# Side-chain swaps in a nanobody designed against a Moraxella diphosphokinase

A phenylalanine, set on a helix between acidic neighbours, marked the target site on 2-amino-4-hydroxy-6-hydroxymethyldihydropteridine diphosphokinase from Moraxella cuniculi.

Target sequence: MKVQEAVLCLGSNYRAEQGFDVALDKLGRLGSLRLSQVIQGADIEARSSLIYHNVCVHLQLYQDIAHDSLQQQLKQIEKLCGRDEHKKTAEFDYQVALDIDILAVCIKNNWQVNPKRLPFKAHERIGIQQLASFLL

Starting nanobody sequence: QVQLQESGGGLVQPGGSLRLSCAASGSISRLSIVGWYRQAPGKQREPVAISGLGGFTSYAEPVKGRFTISRDNAQNKVYLQMNSLKPEDTAVYYCWLYSFRSSQGSWGQGTQVTVSS

A model of the two together, with the target as the first chain:
Amino acid sequence: MKVQEAVLCLGSNYRAEQGFDVALDKLGRLGSLRLSQVIQGADIEARSSLIYHNVCVHLQLYQDIAHDSLQQQLKQIEKLCGRDEHKKTAEFDYQVALDIDILAVCIKNNWQVNPKRLPFKAHERIGIQQLASFLL
Amino acid sequence: QVQLQESGGGLVQPGGSLRLSCAASGSISRLSIVGWYRQAPGKQREPVAISGLGGFTSYAEPVKGRFTISRDNAQNKVYLQMNSLKPEDTAVYYCWLYSFRSSQGSWGQGTQVTVSS
Repeated sequence: MKVQEAVLCLGSNYRAEQGFDVALDKLGRLGSLRLSQVIQGADIEARSSLIYHNVCVHLQLYQDIAHDSLQQQLKQIEKLCGRDEHKKTAEFDYQVALDIDILAVCIKNNWQVNPKRLPFKAHERIGIQQLASFLL
Repeated sequence: QVQLQESGGGLVQPGGSLRLSCAASGSISRLSIVGWYRQAPGKQREPVAISGLGGFTSYAEPVKGRFTISRDNAQNKVYLQMNSLKPEDTAVYYCWLYSFRSSQGSWGQGTQVTVSS
């Protein structure tokens, strides 16, 4: 089944400007983007003292792609932004250069919420309200 | 904190054009996200046009081909050129900027655009 659109959440607590620059450029080559406002705040899990930056992105793909292909491209973007699992430790104050989470996808004109993402986090609800309020 | 001030709104006839301007009190980095949002009466504020990092731009579907966002980092200004205006474009238009350096977003005060005969 091919994805037509997606709602994503981008998050970073480390070099967020650089990570968002790369991520938005790469995503914009895949499709038309709408962005929510960026929300900054403390780590929800209270592990890192670093400030998180979160933004939701609505991606309308120029060409429909398989769900697995979308996941692979998002993983490649995270890697390009410097995602390093070794930095998600107390030694490095739980650094996250970039995480890209899929919140929902549209397949055959039907939206599907990722059940592992429910309930949506507070910053995700703010972004979804601005981009795709029907998902709330 | 950067302060933003919009100007250029007003009353125009359908099919007309307006150019909105947003003056920033501080430097706009090429690595800042800037955008225009609008809020029609009884509706939520929605994104209209975004100028992202590296000069990437994106537009809401109803305005594609009619509106153009641009920015002048040397003069610390953001623009929205609005052509072929329709009554449904009537709203208060807000400039928005997010600075990663300060970890802060800033909104302008808004400028009214009214498209009516």

All structures, and every gain, loss or unchanged result, were computed rather than measured. Numbering ran sequentially along each chain, without an antibody scheme. Each step modified the best design so far, called the template.

## Step 1: F to I at position 56

Swapping F to I at position 56 ranked higher and became the template. This CDR2 residue kept target L33 and traded G28 for L24, suggesting that a branched aliphatic chain suited these leucines. Binder G54 gained a backbone hydrogen bond to target D21, while binder S58 lost its bond to the target L33 backbone.

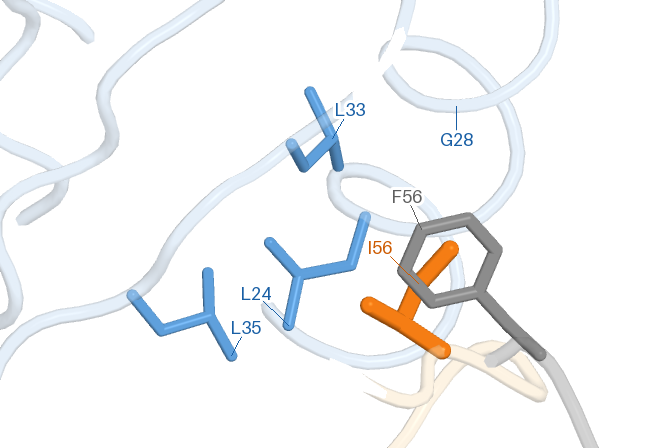
F to I at position 56 near target L24 and L33, with the old side chain gray, the new orange and target residues blue. The close-ups each come from a single predicted structure, whose polar contacts are dashed; a bond that most other predictions lack is treated as absent in the text.

## Step 2: Y to D at position 98

Y to D at position 98 was predicted to be severely damaging. The CDR3 tyrosine had lain against target V38, Q40 and H53, hydrogen-bonding to the histidine. Aspartate could not be placed reliably; it was probably too short and polar to replace the ring.

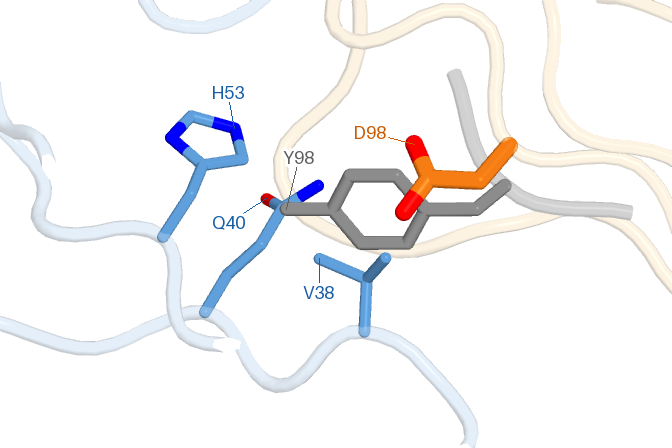
Y to D at position 98, with target V38, Q40 and H53.

## Step 3: I to Y at position 50, L to N at position 53

Combining I to Y at position 50 with L to N at position 53 ranked far lower. Binder Y50 retained target L35 and hydrogen-bonded to the Q37 backbone; binder N53 bonded to target D21 but left E17 and F20. Binder G54, I56 and S58 also lost contacts, which may have outweighed the new bonds.

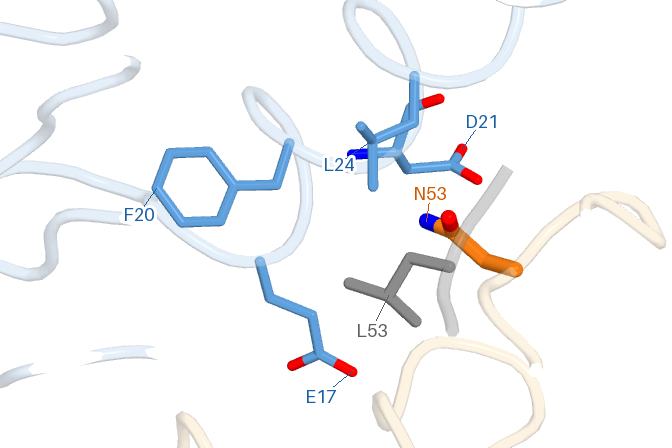
L to N at position 53, with target E17, F20 and D21.

## Step 4: L to S at position 53, G to S at position 54

Together, L to S at position 53 and G to S at position 54 were predicted to be advantageous and were carried forward. Both serines hydrogen-bonded to target D21, and S54 also touched target D25, although the leucine's contacts with target E17 and F20 disappeared. Small hydroxyl groups plausibly suited this acidic helix face.

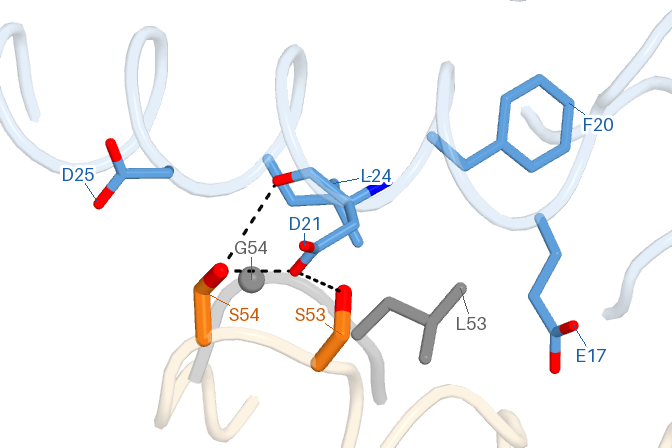
L to S at position 53 and G to S at position 54, with target D21 and D25.

## Step 5: L to Y at position 31

L to Y at position 31 left the ranking about level and was not retained. The CDR1 leucine had touched target E17 and D21, whereas tyrosine found no stable partner. A new hydrogen bond from binder S32 to target E17 may have compensated.

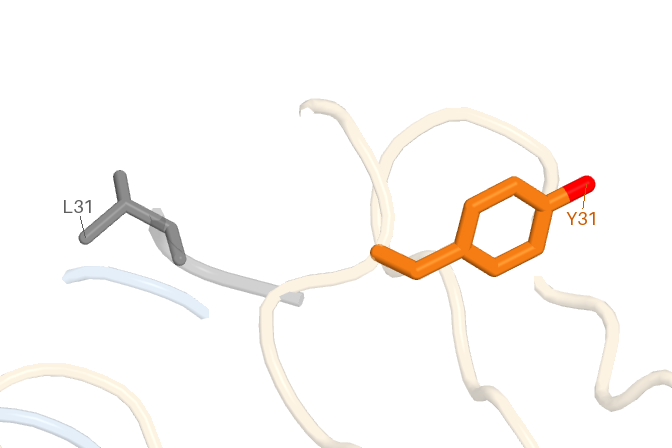
L to Y at position 31, with the old binder laid onto the new pose.

## Step 6: I to V at position 50, I to M at position 56

The design ranked lower with I to V at position 50 and I to M at position 56. Valine still met target L35, while methionine kept target L24 but exchanged L33 for L35. Binder S54, S58 and Y98 lost packing, suggesting a looser fit that neither swap could be singled out for.

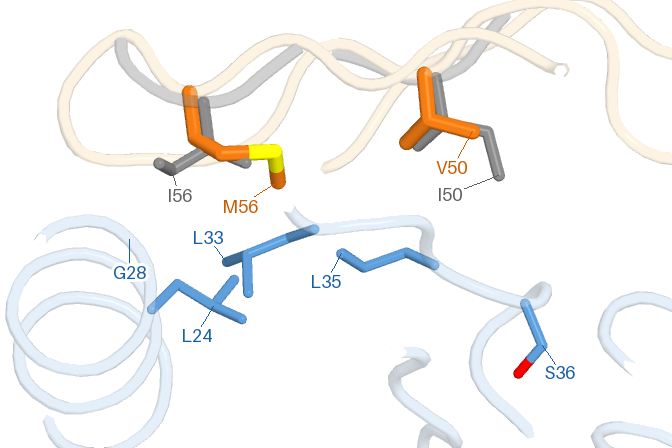
I to V at position 50 and I to M at position 56, with target L24, L33 and L35.

## Step 7: R to K at position 30, S to L at position 102

R to K at position 30 with S to L at position 102 was predicted to be tolerated, and the template stayed unchanged. Lysine lost the arginine's salt bridge to target D21, which therefore seemed dispensable. Neither residue at position 102 engaged the target consistently.

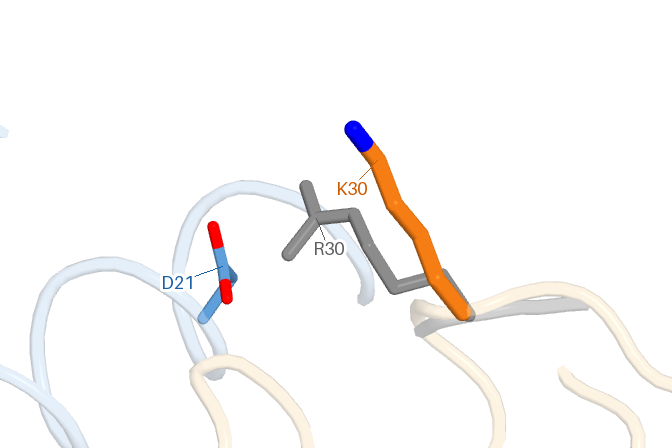
R to K at position 30, with target D21.

## Step 8: S to A at position 103

Swapping S to A at position 103 made little difference and was not adopted. Serine had only grazed target Q40, I51 and H53. Alanine settled against Q40 as binder Y98 lost that contact, perhaps an even exchange.

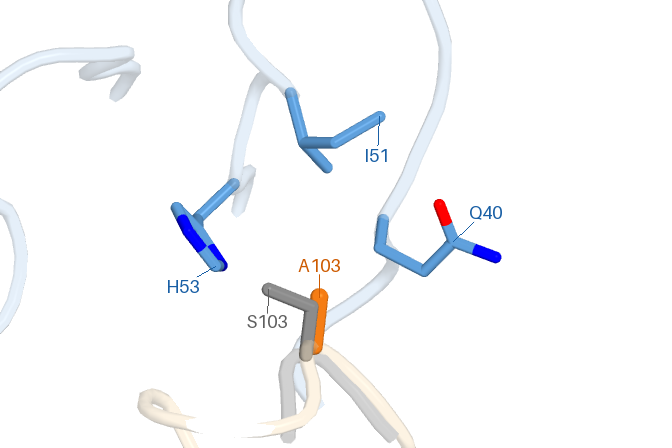
S to A at position 103, with target Q40, I51 and H53.

## Step 9: L to A at position 31, S to G at position 58

A much lower rank followed L to A at position 31 and S to G at position 58. Alanine kept target E17 but lost D21. Glycine, lacking a side chain, gave up the serine's packing against target R34 and L35 and its hydrogen bond to the L35 backbone. Binder S54 also lost its bonds to target D21, so the harm appeared to span helix and strand.

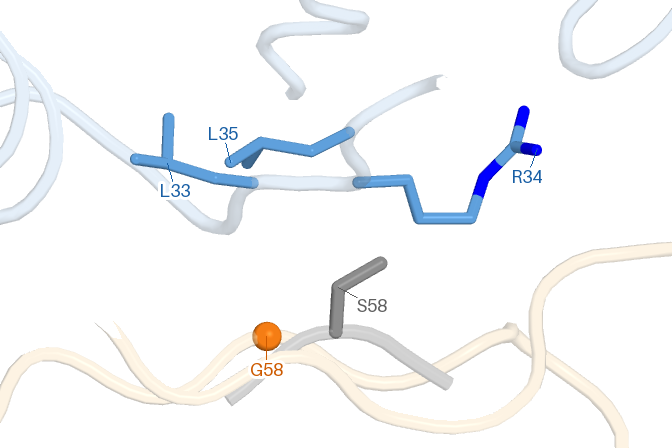
S to G at position 58, with target L33, R34 and L35.

## Step 10: S to I at position 53, S to L at position 103

S to I at position 53 plus S to L at position 103 was predicted to be highly damaging. Binder S53 had hydrogen-bonded to target D21, which an isoleucine side chain cannot do. Both replacements were too uncertainly positioned for contacts to explain the result.

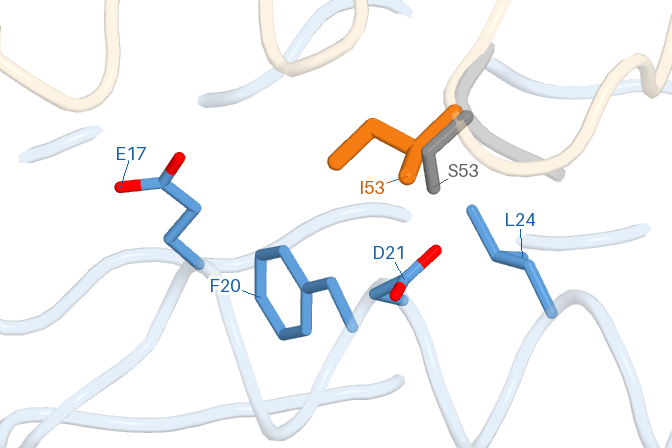
S to I at position 53, with target E17, F20 and D21.

## Step 11: S to L at position 29, S to P at position 53

With S to L at position 29 and S to P at position 53, the design ranked far lower. Hydrogen bonds to target E17 and D21, respectively, vanished, although proline still touched D21. The missing hydroxyls or proline's constrained backbone could have been responsible.

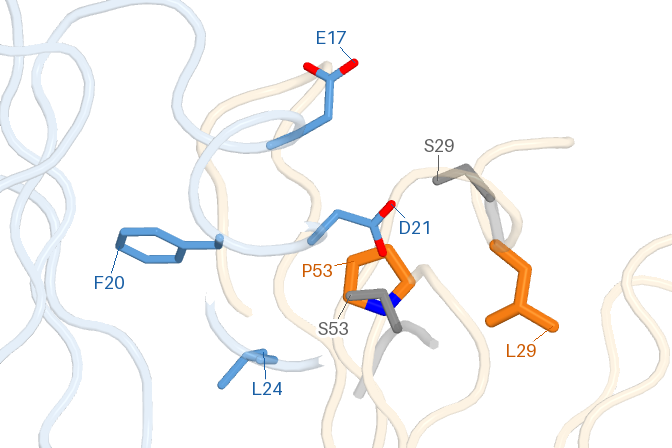
S to L at position 29 and S to P at position 53, with target E17 and D21.

## Step 12: R to K at position 30, I to W at position 50

Pairing R to K at position 30 with I to W at position 50 ranked far below the template. The salt bridge again disappeared. Tryptophan kept target L35, but binder I56 lost target L24 and L33. Because lysine had been tolerated in step 7, crowding by tryptophan seemed the likelier cause, though it was not tested alone.

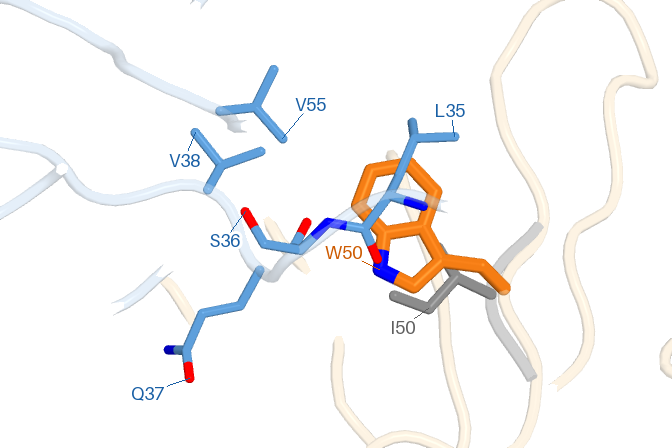
I to W at position 50, with target L35, S36, Q37 and V38.

## Step 13: I to M at position 50, T to I at position 57

I to M at position 50 with T to I at position 57 was predicted to be damaging. Methionine preserved contact with target L35, and position 57 lost its faint touch on target L33. The hydrogen bond from binder S58 moved from the target's L35 backbone to that of L33, possibly reflecting a poorer fit along the strand.

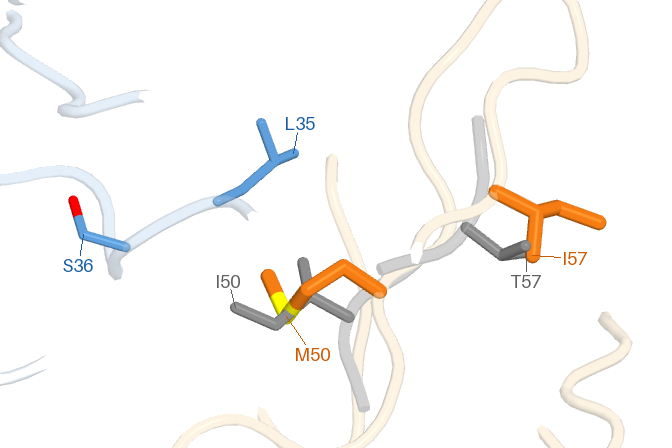
I to M at position 50 and T to I at position 57, with target L35 and S36.

## Step 14: F to R at position 100

Swapping F to R at position 100 ranked much lower. The CDR3 ring had nestled among target A16, E17, F20 and H53; arginine offered only a hydrogen bond from its backbone to E17. Aromatic packing apparently mattered more than a positive charge near that glutamate.

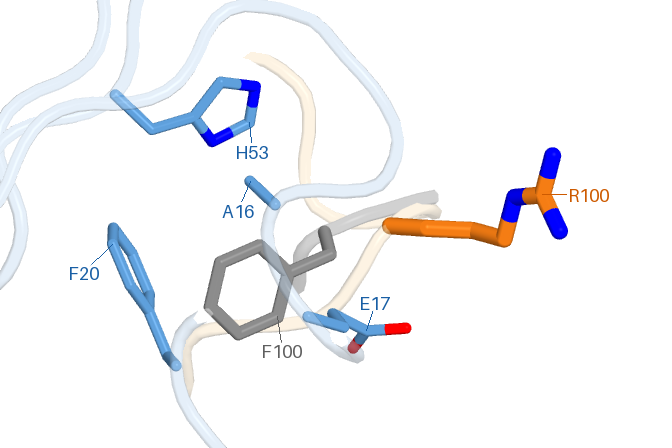
F to R at position 100, with target A16, E17, F20 and H53.

## Step 15: S to N at position 29, I to F at position 33

S to N at position 29 with I to F at position 33 ranked higher, and both were kept. Binder I33 had reached only target V38, whereas phenylalanine also met F20, L24 and L35. Hydrogen bonds from binder positions 29, 44 and 53 were lost. Broader hydrophobic packing may have outweighed them, although the swaps were not separated.

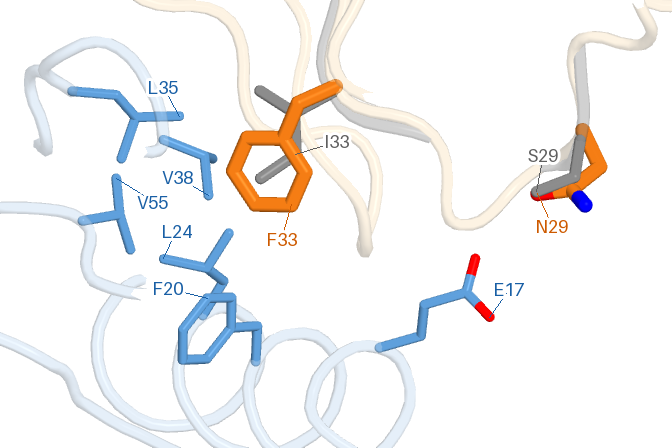
S to N at position 29 and I to F at position 33, with target E17, F20, L24, L35 and V38.

## The resulting design and the target's preferences

The best design came from step 15, carried N29, F33, S53, S54 and I56, and ranked far higher than the start, with a confidently predicted interface.

Final sequence: QVQLQESGGGLVQPGGSLRLSCAASGSINRLSFVGWYRQAPGKQREPVAISGSSGITSYAEPVKGRFTISRDNAQNKVYLQMNSLKPEDTAVYYCWLYSFRSSQGSWGQGTQVTVSS

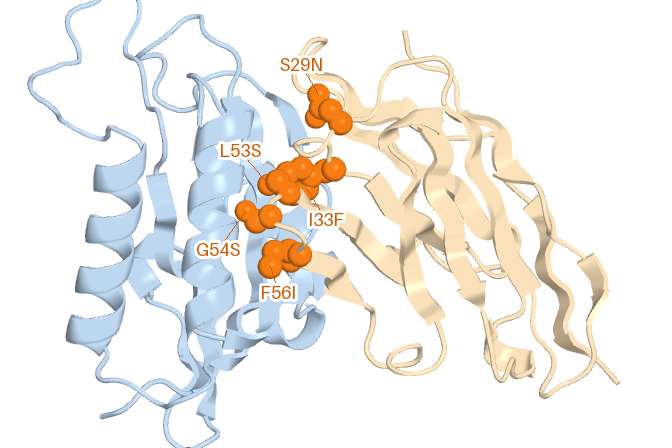
The final complex, with the target pale blue, the binder pale orange and side chains differing from the start as orange spheres.

The predictions favored aromatic binder residues at 33, 98 and 100 over the patch around target F20, V38 and H53, and isoleucines at 50 and 56 against the target's leucines. They also favored serines at 53 and 54 facing target D21, and at 58 beside the target L35 backbone. Binder positions 30, 31, 102 and 103 accepted some variation. Changes to avoid were charged replacements at 98 or 100 and, on evidence from paired swaps only, replacing I50, removing the side chain at 58, or placing asparagine, isoleucine or proline at 53.